The target is a response regulator from Flavobacterium.

Target sequence: MQKKILLVDDDKDDRDFFIDAVGAVSDAIAITALESGITLLQDLDNGKIPMPDLIVLDINIPQFDGWMCLSELKKSLLYQHLPVIMYSTSSSLLTADKAKDAGAVCFFSKPFNYKEYKEIIKELYQHLEQGNLDELPKNSKYFF

Starting minibinder: MSIAERYRRKREESAARNEVRYEEAMKKYGPRLRAMGFSPEDIDAIARAMGGDLSPTEEEELVARAARRR

This is the structural model for those sequences.
Amino acid sequence: MQKKILLVDDDKDDRDFFIDAVGAVSDAIAITALESGITLLQDLDNGKIPMPDLIVLDINIPQFDGWMCLSELKKSLLYQHLPVIMYSTSSSLLTADKAKDAGAVCFFSKPFNYKEYKEIIKELYQHLEQGNLDELPKNSKYFF
Amino acid sequence: MSIAERYRRKREESAARNEVRYEEAMKKYGPRLRAMGFSPEDIDAIARAMGGDLSPTEEEELVARAARRR
């Protein structure tokens, strides 16, 4: 069964890196990549984007509050069940703690080298396929 | 350029921006956090978390969260 990931990241290079890393693990995953989540709930409501199995949300988007986006998703009776993984260039336990309190499944920091990035994406994919994304912090040194 | 090199270069750009934000956070909040009794290691961690584009309200929330965790 094809899994669908919604990626929200304003940086074209980072969107390309994510798509490339997923493609190296599986050709059976559909990715929708958005520059911003400003209209995300409207786009889901209107069917402009397919309903995802996972949302990966960058917190470092200028003029777009990724935390507010997560909050709006979790307030929605229609979308509160959607798993959200937050990611950023900052690696702080305070950021990870905030993500968990806000209802994200987990958090990871963008690693410095691409080899580790691909390892993170492989682990994410494996847990997405198994339906146990909430176990990522227990099974991986990369997720919090 | 290979994808691995492009990735590393992007991360270097991000690190430079995060360092600027870290220095700003240390200047803005460092004296207050020291006065509150945070260790240098905890102050560093708080300032690193502020490396994102946080509003003054979000910055205050982060400080409050750090205080609850110690």

All structures and binding outcomes described here were computed, not measured.

Trial 1 combined S14T, A45G, R48F and A49L in the binder. S14 had rested on target T89 and the R48 backbone had hydrogen-bonded to target S90, while both alanines grazed target S92. The variant was predicted to bind worse, and the starting design remained the incumbent. No reliable bound arrangement emerged, so the loss could not be traced to any one substitution.

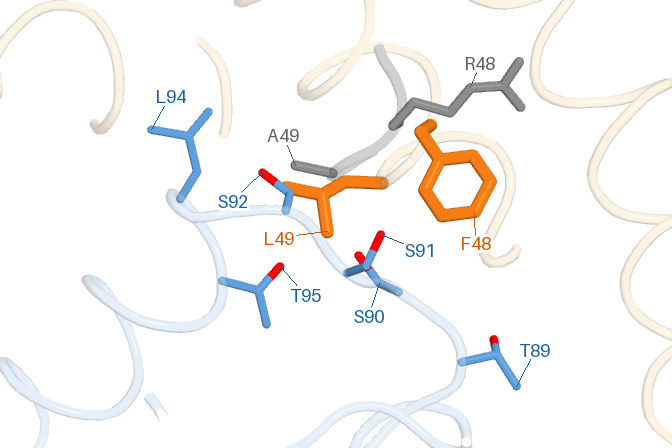
A49L and R48F near target T89, S90, S92 and L94, with old side chains gray, new ones orange and target residues blue. Only one of the repeated predictions is pictured each time, with dashes for its possible hydrogen bonds; the discussion ignores those that don't recur across predictions.

Trial 2 made Y7L in the binder's first helix. The tyrosine had nestled among target F17, P111, F112, N113, Y114 and Y117, hydrogen-bonding to the P111 backbone. Computed binding went down, and the binder could no longer be placed with confidence. Leucine keeps the hydrophobic character but lacks the ring and hydroxyl that probably suit this aromatic patch.

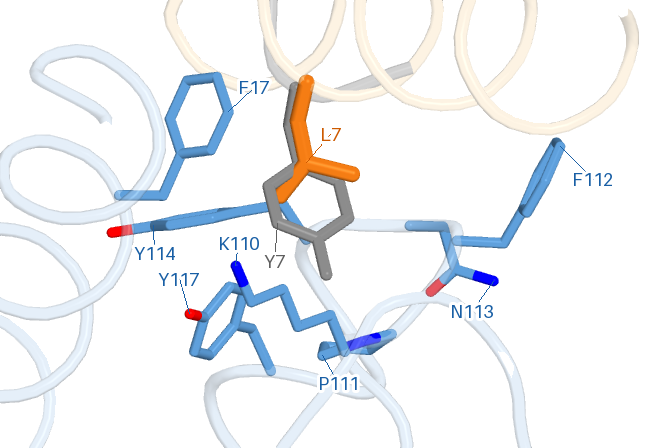
Y7L among target F17, P111, F112, Y114 and Y117.

Trial 3 tested R48G in the second helix, where the arginine's backbone had bonded to target S90. Predicted binding was about the same, and the incumbent stayed. Glycine only brushed S90, suggesting that neither that bond nor the long side chain contributed much.

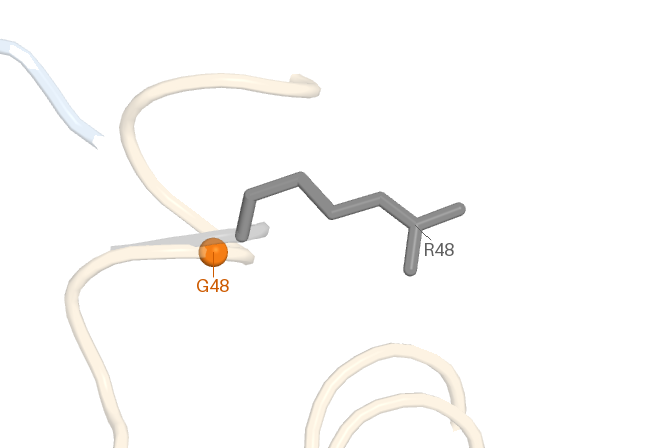
R48G, with no target residue near enough to draw.

Trial 4 introduced N18E at a first-helix residue hydrogen-bonded to target T89. Computed binding held level, so the substitution was set aside. Glutamate also bonded to T89 and lay against it, apparently filling the same role, while binder R69 lost its salt bridge to target D97.

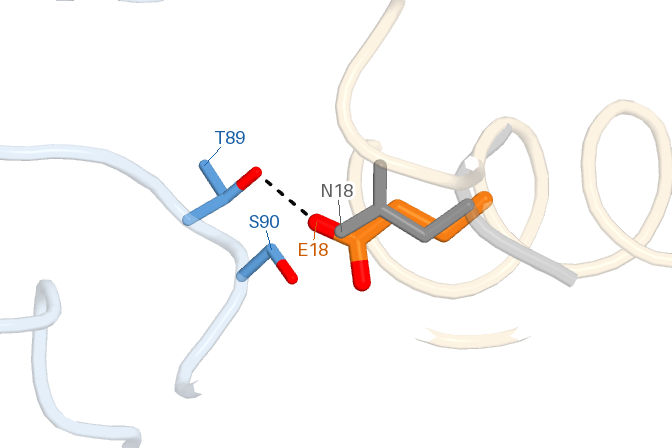
N18E beside target T89 and S90.

In trial 5, R65M replaced a third-helix arginine that lay against target K98 and formed salt bridges with target D97 and D101. The variant was predicted to bind about as well as the incumbent, which was retained. Methionine leaned on target L94 instead, and binder A4 met target Y114. Nonpolar contact may have offset the lost bridges, or they may have been worth little.

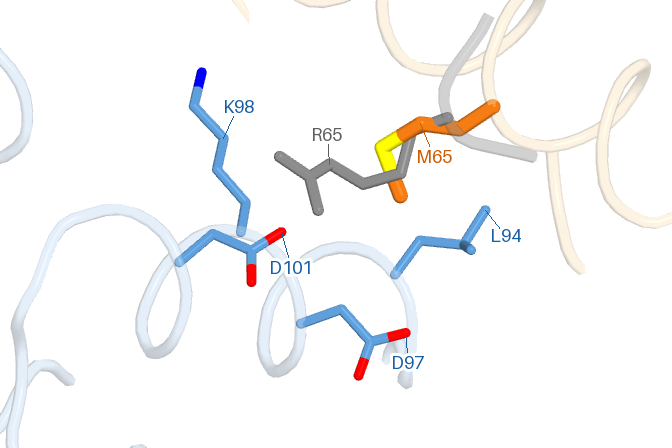
R65M with target L94, D97, K98 and D101.

Trial 6 returned to the binder's backbone contact with target S90 through R48T. Computed binding hardly moved, and arginine stayed. Like glycine, threonine only skimmed S90, again implying a tolerant position.

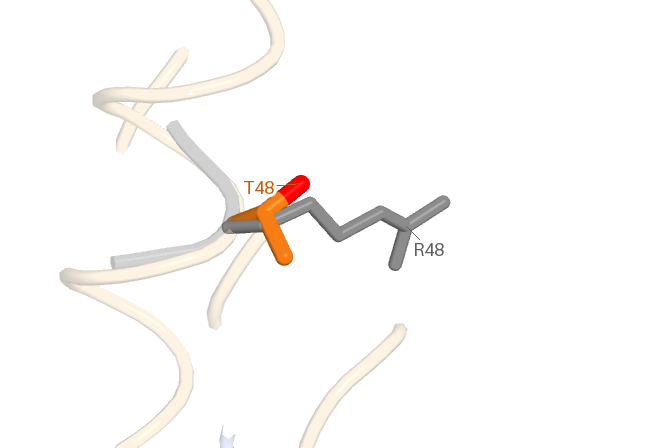
R48T, with no target residue within drawing range.

Trial 7 combined Y7E, N18Q, E58L and R69Q. Y7 had occupied the aromatic patch, N18 had bonded to target T89, E58 had sat near the like-charged target D65, and R69 had paired with target D97. Predicted binding fell sharply, leaving no dependable model of the complex. A carboxylate among aromatic rings was a plausible cause, though it was not tested alone.

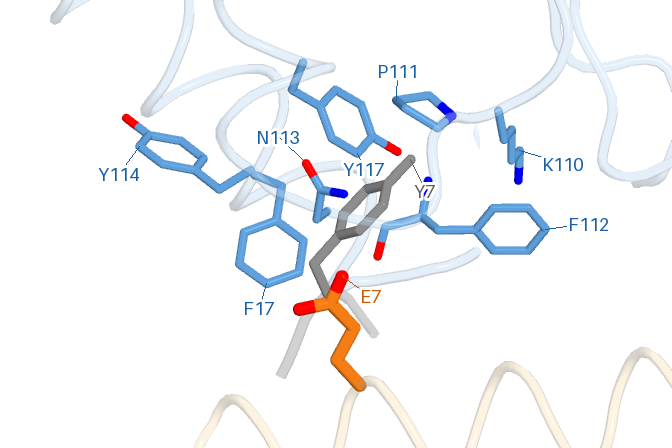
Y7E with target F17, P111, F112, Y114 and Y117.

Trial 8 made Y7Q, R8N, K10Q and R65K. Beside Y7 in the aromatic patch, R8 had touched target F112. K10 had formed salt bridges with target D11 and D13, and R65 with target D97 and D101. This design was predicted to bind far worse, and its position on the target was uncertain. Losing the ring and the neighboring positive charges together may have unseated the first helix.

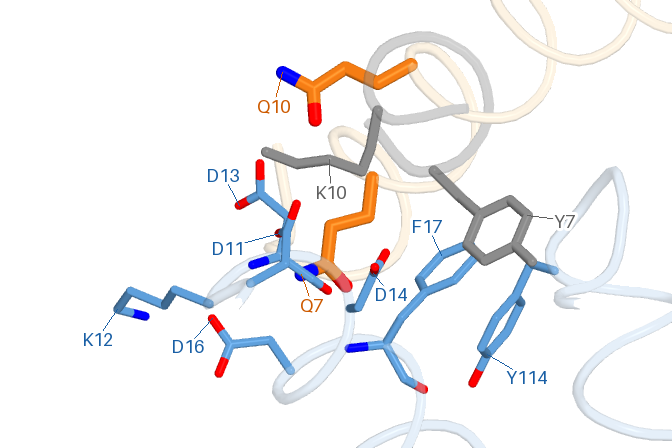
Y7Q and K10Q near target D11, D13, F17 and Y114.

Trial 9 brought together I3T, R6M, E12K and R69K. I3 had touched target F17, D20 and Y114, R6 had met target F17 and D13, E12 had lain on target F112, and R69 had bridged to target D97. Computed binding was essentially unchanged, and none was adopted. T3 lost the D20 contact and M6 the D13 salt bridge, but the other contacts survived, suggesting that those lost were dispensable.

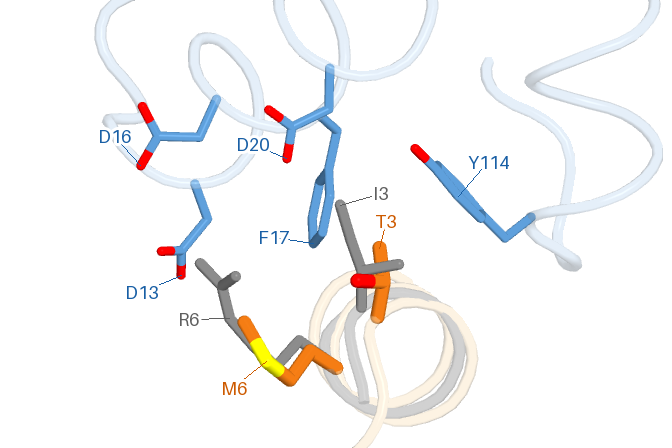
I3T and R6M beside target D13, F17, D20 and Y114.

Trial 10 applied Y7V alone to the tyrosine that filled the aromatic patch and bonded to target P111. Computed binding dropped steeply, with no trustworthy placement of the binder. Short, branched valine probably could not span the patch, and its side chain offers no hydrogen bond.

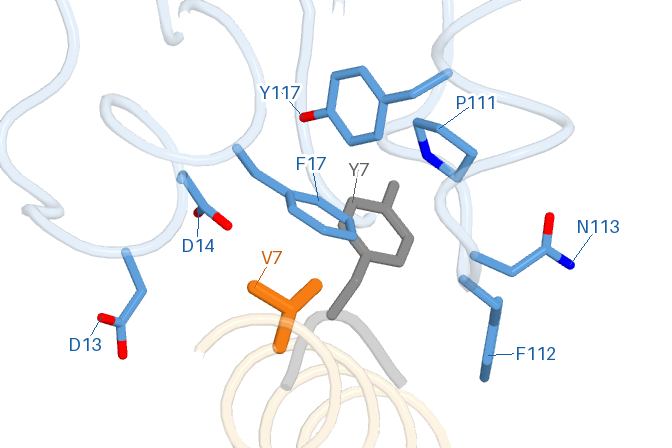
Y7V near target F17, P111, F112 and Y117.

Trial 11 made A45D in the second helix, where alanine had only grazed target S92. The design was predicted to bind far better and became the incumbent. D45 hydrogen-bonded to S92 through both backbone and side chain, and also to the backbones of target L93 and L94, while binder R65 gained contact with L94. A target helix begins at L93, so the carboxylate likely capped it, accepting hydrogen bonds from the free amide groups in its first turn.

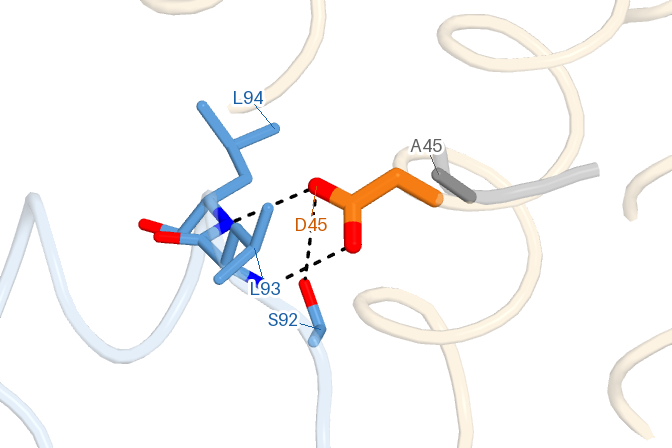
A45D with target S92, L93 and L94.

Trial 12 tested K27E at a first-helix position with no persistent target contact. Predicted binding stayed about level, and lysine was kept. Glutamate found no lasting partner either, which probably explains why reversing the charge mattered little.

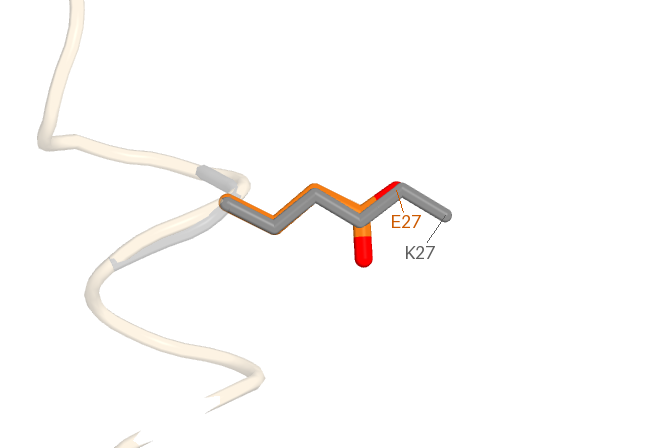
K27E, with no target residue close enough to show.

Trial 13 combined A4D, E58Q, L62D and R65F. A4 had touched target Y114, E58 had sat near target D65, L62 had rested on target L94, and R65 had bridged to target D97 and D101. Computed binding went up, and all four entered the incumbent. D4 still met Y114, while Q58 touched target W67 and hydrogen-bonded to target K98. D62 kept the L94 contact and formed a salt bridge with K98, and F65 spread across L94, D97, K98 and D101. Better charge matching and the ring's broad contact may both have helped, but their shares could not be separated.

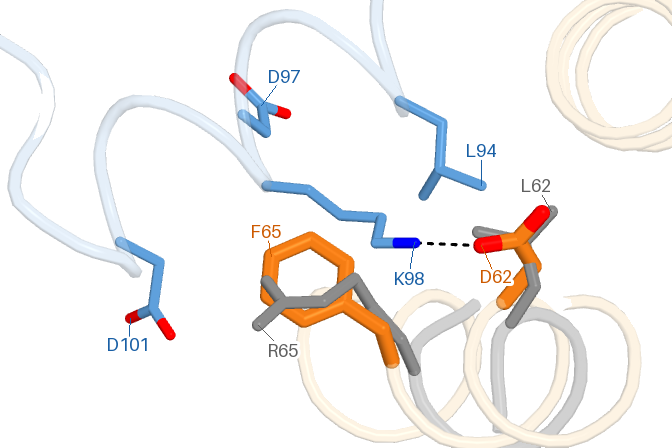
R65F and L62D facing target L94, D97, K98 and D101.

Trial 14 made D45E, L54N, Q58E and D62L. D45 had capped the target helix, L54 in the binder's loop had touched and backbone-bonded to target N60, and Q58 and D62 had engaged target K98. The result was predicted to bind worse and was dropped. E45 kept the capping bonds but sat less snugly, and N54 scarcely reached N60. L62 gave up the K98 salt bridge, which E58 took over at the price of lying near acidic target D65. Any of these might have contributed.

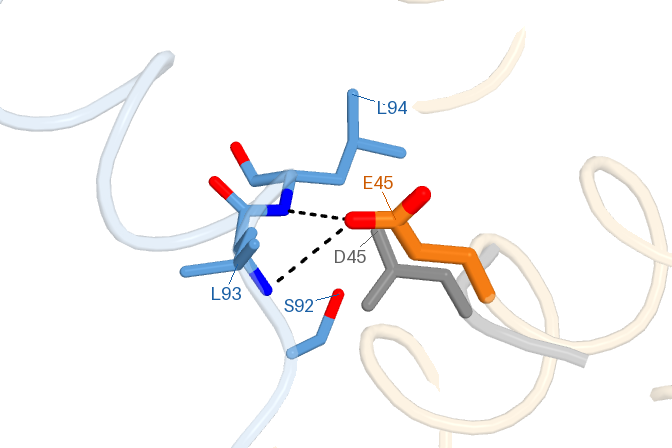
D45E with target S92, L93 and L94.

Trial 15 combined Y7L, R8M, N18S and D53L. Y7 had filled the aromatic patch and N18 had bonded to target T89, whereas R8 lightly touched target F112 and D53 skimmed the area around target N60. Computed binding went down a long way. L7 stayed in the patch but lost target P111 and Y114, and S18 lost the T89 bond. Binder D4 and R11 gained hydrogen bonds to the target backbone, evidently without compensating. The result fitted the earlier Y7 losses, although the other substitutions may have added to it.

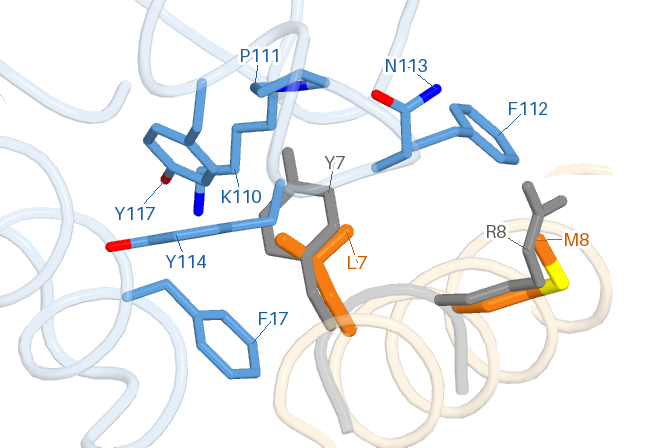
Y7L and R8M near target F17, P111, F112 and Y114.

Trial 16 placed G51E in the second helix, where glycine had made no lasting target contact. The variant was predicted to bind better and took over as incumbent. E51 settled against target S90 and binder A66 regained contact with target L94, although Q58 let go of target W67 and K98. The added contact may have helped, as may replacing a flexible glycine in a helix.

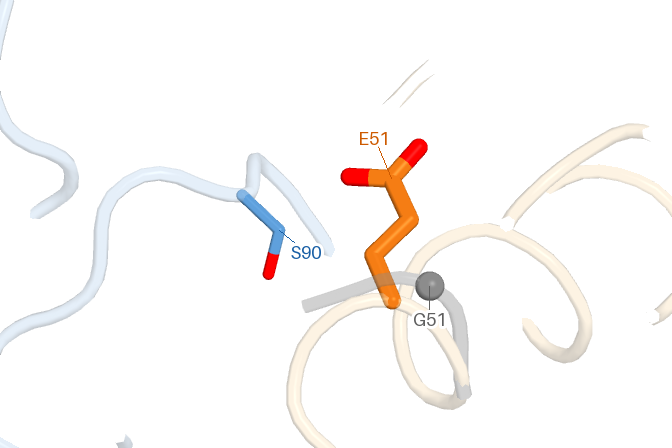
G51E beside target S90.

Trial 17 tested A49T at a second-helix alanine resting against target L94. Predicted binding fell heavily, and alanine stayed. Threonine still touched L94, but binder D62 no longer did. A branched, polar side chain may have disturbed a close fit, though the contacts alone did not explain so large a loss.

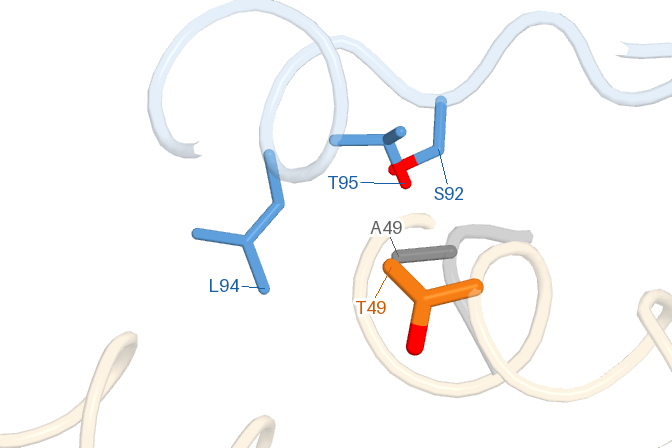
A49T near target S92, L94 and T95.

Trial 18 changed the same alanine on target L94 through A49W. This variant was predicted to bind far worse. Tryptophan reached target T95 and K98 as well as L94, but binder D45 lost its close fit against target S92 and L93 and its bond to the L94 backbone. Taken with threonine, this suggested that extra bulk at position 49 displaces more valuable neighbors.

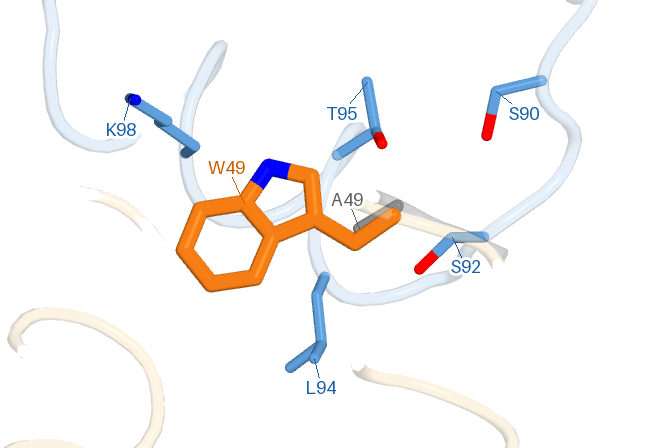
A49W with target S90, S92, L94, T95 and K98.

Trial 19 combined R8D, A15G, F65K and R69K. R8 and A15 had touched target F112, F65 had lain along the target helix from L94 to D101, and R69 had paired with target D97. Computed binding went down sharply, and the incumbent stood. G15 and K65 had no stable partners, D8 shifted to target N113 and Y114, and K69 bridged to D101. Binder Y7 also lost F112, and binder D62 lost L94. Both ends of the interface seemed to loosen, with no single cause isolated.

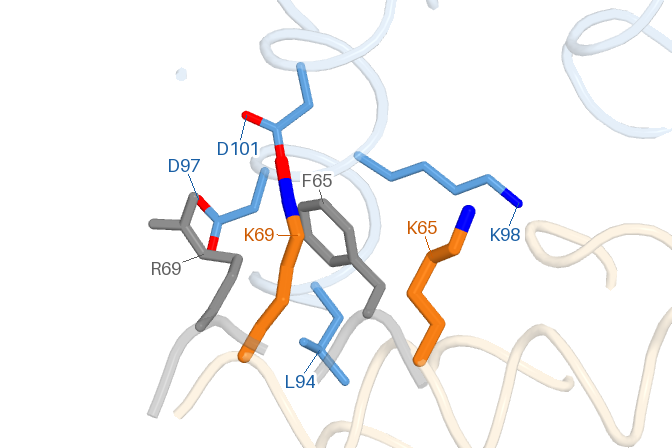
F65K and R69K facing target L94, D97, K98 and D101.

The best design overall came from trial 16. It carried A4D, A45D, G51E, E58Q, L62D and R65F, had a confidently modelled interface, and was predicted to bind far better than the start.

Final sequence: MSIDERYRRKREESAARNEVRYEEAMKKYGPRLRAMGFSPEDIDDIARAMEGDLSPTQEEEDVAFAARRR

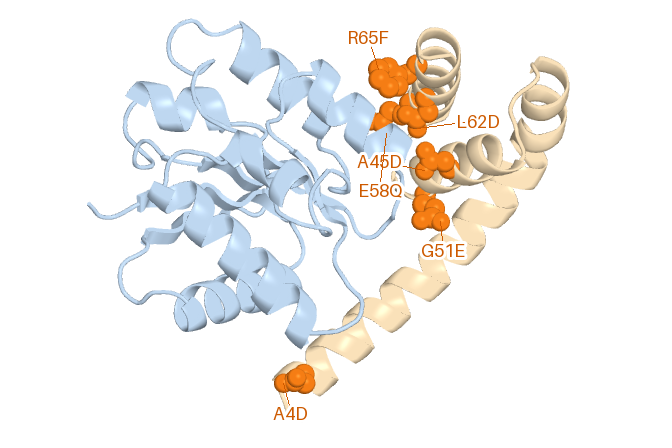
The final complex, with the target pale blue, the binder pale orange and side chains that differ from the start as orange spheres.

The predictions favored two anchors on the binder: tyrosine at position 7, among the target's aromatic residues and bonded to the P111 backbone, and aspartate at 45, capping the target helix at L93 and L94. They also favored a small alanine at 49 against L94, and glutamate over glycine at 51 beside target S90. Aspartate at 62 near target K98 and phenylalanine at 65 along the same target helix were supported only as part of a group. Binder K10 and R11 paired with the acidic target residues D11, D13 and D14, but neither was tested alone. Binder positions 18, 27 and 48 tolerated the single substitutions tried. The changes to avoid, on these predictions, were replacing Y7 with a smaller, nonaromatic side chain and enlarging A49, even when the larger residue touched more of the target.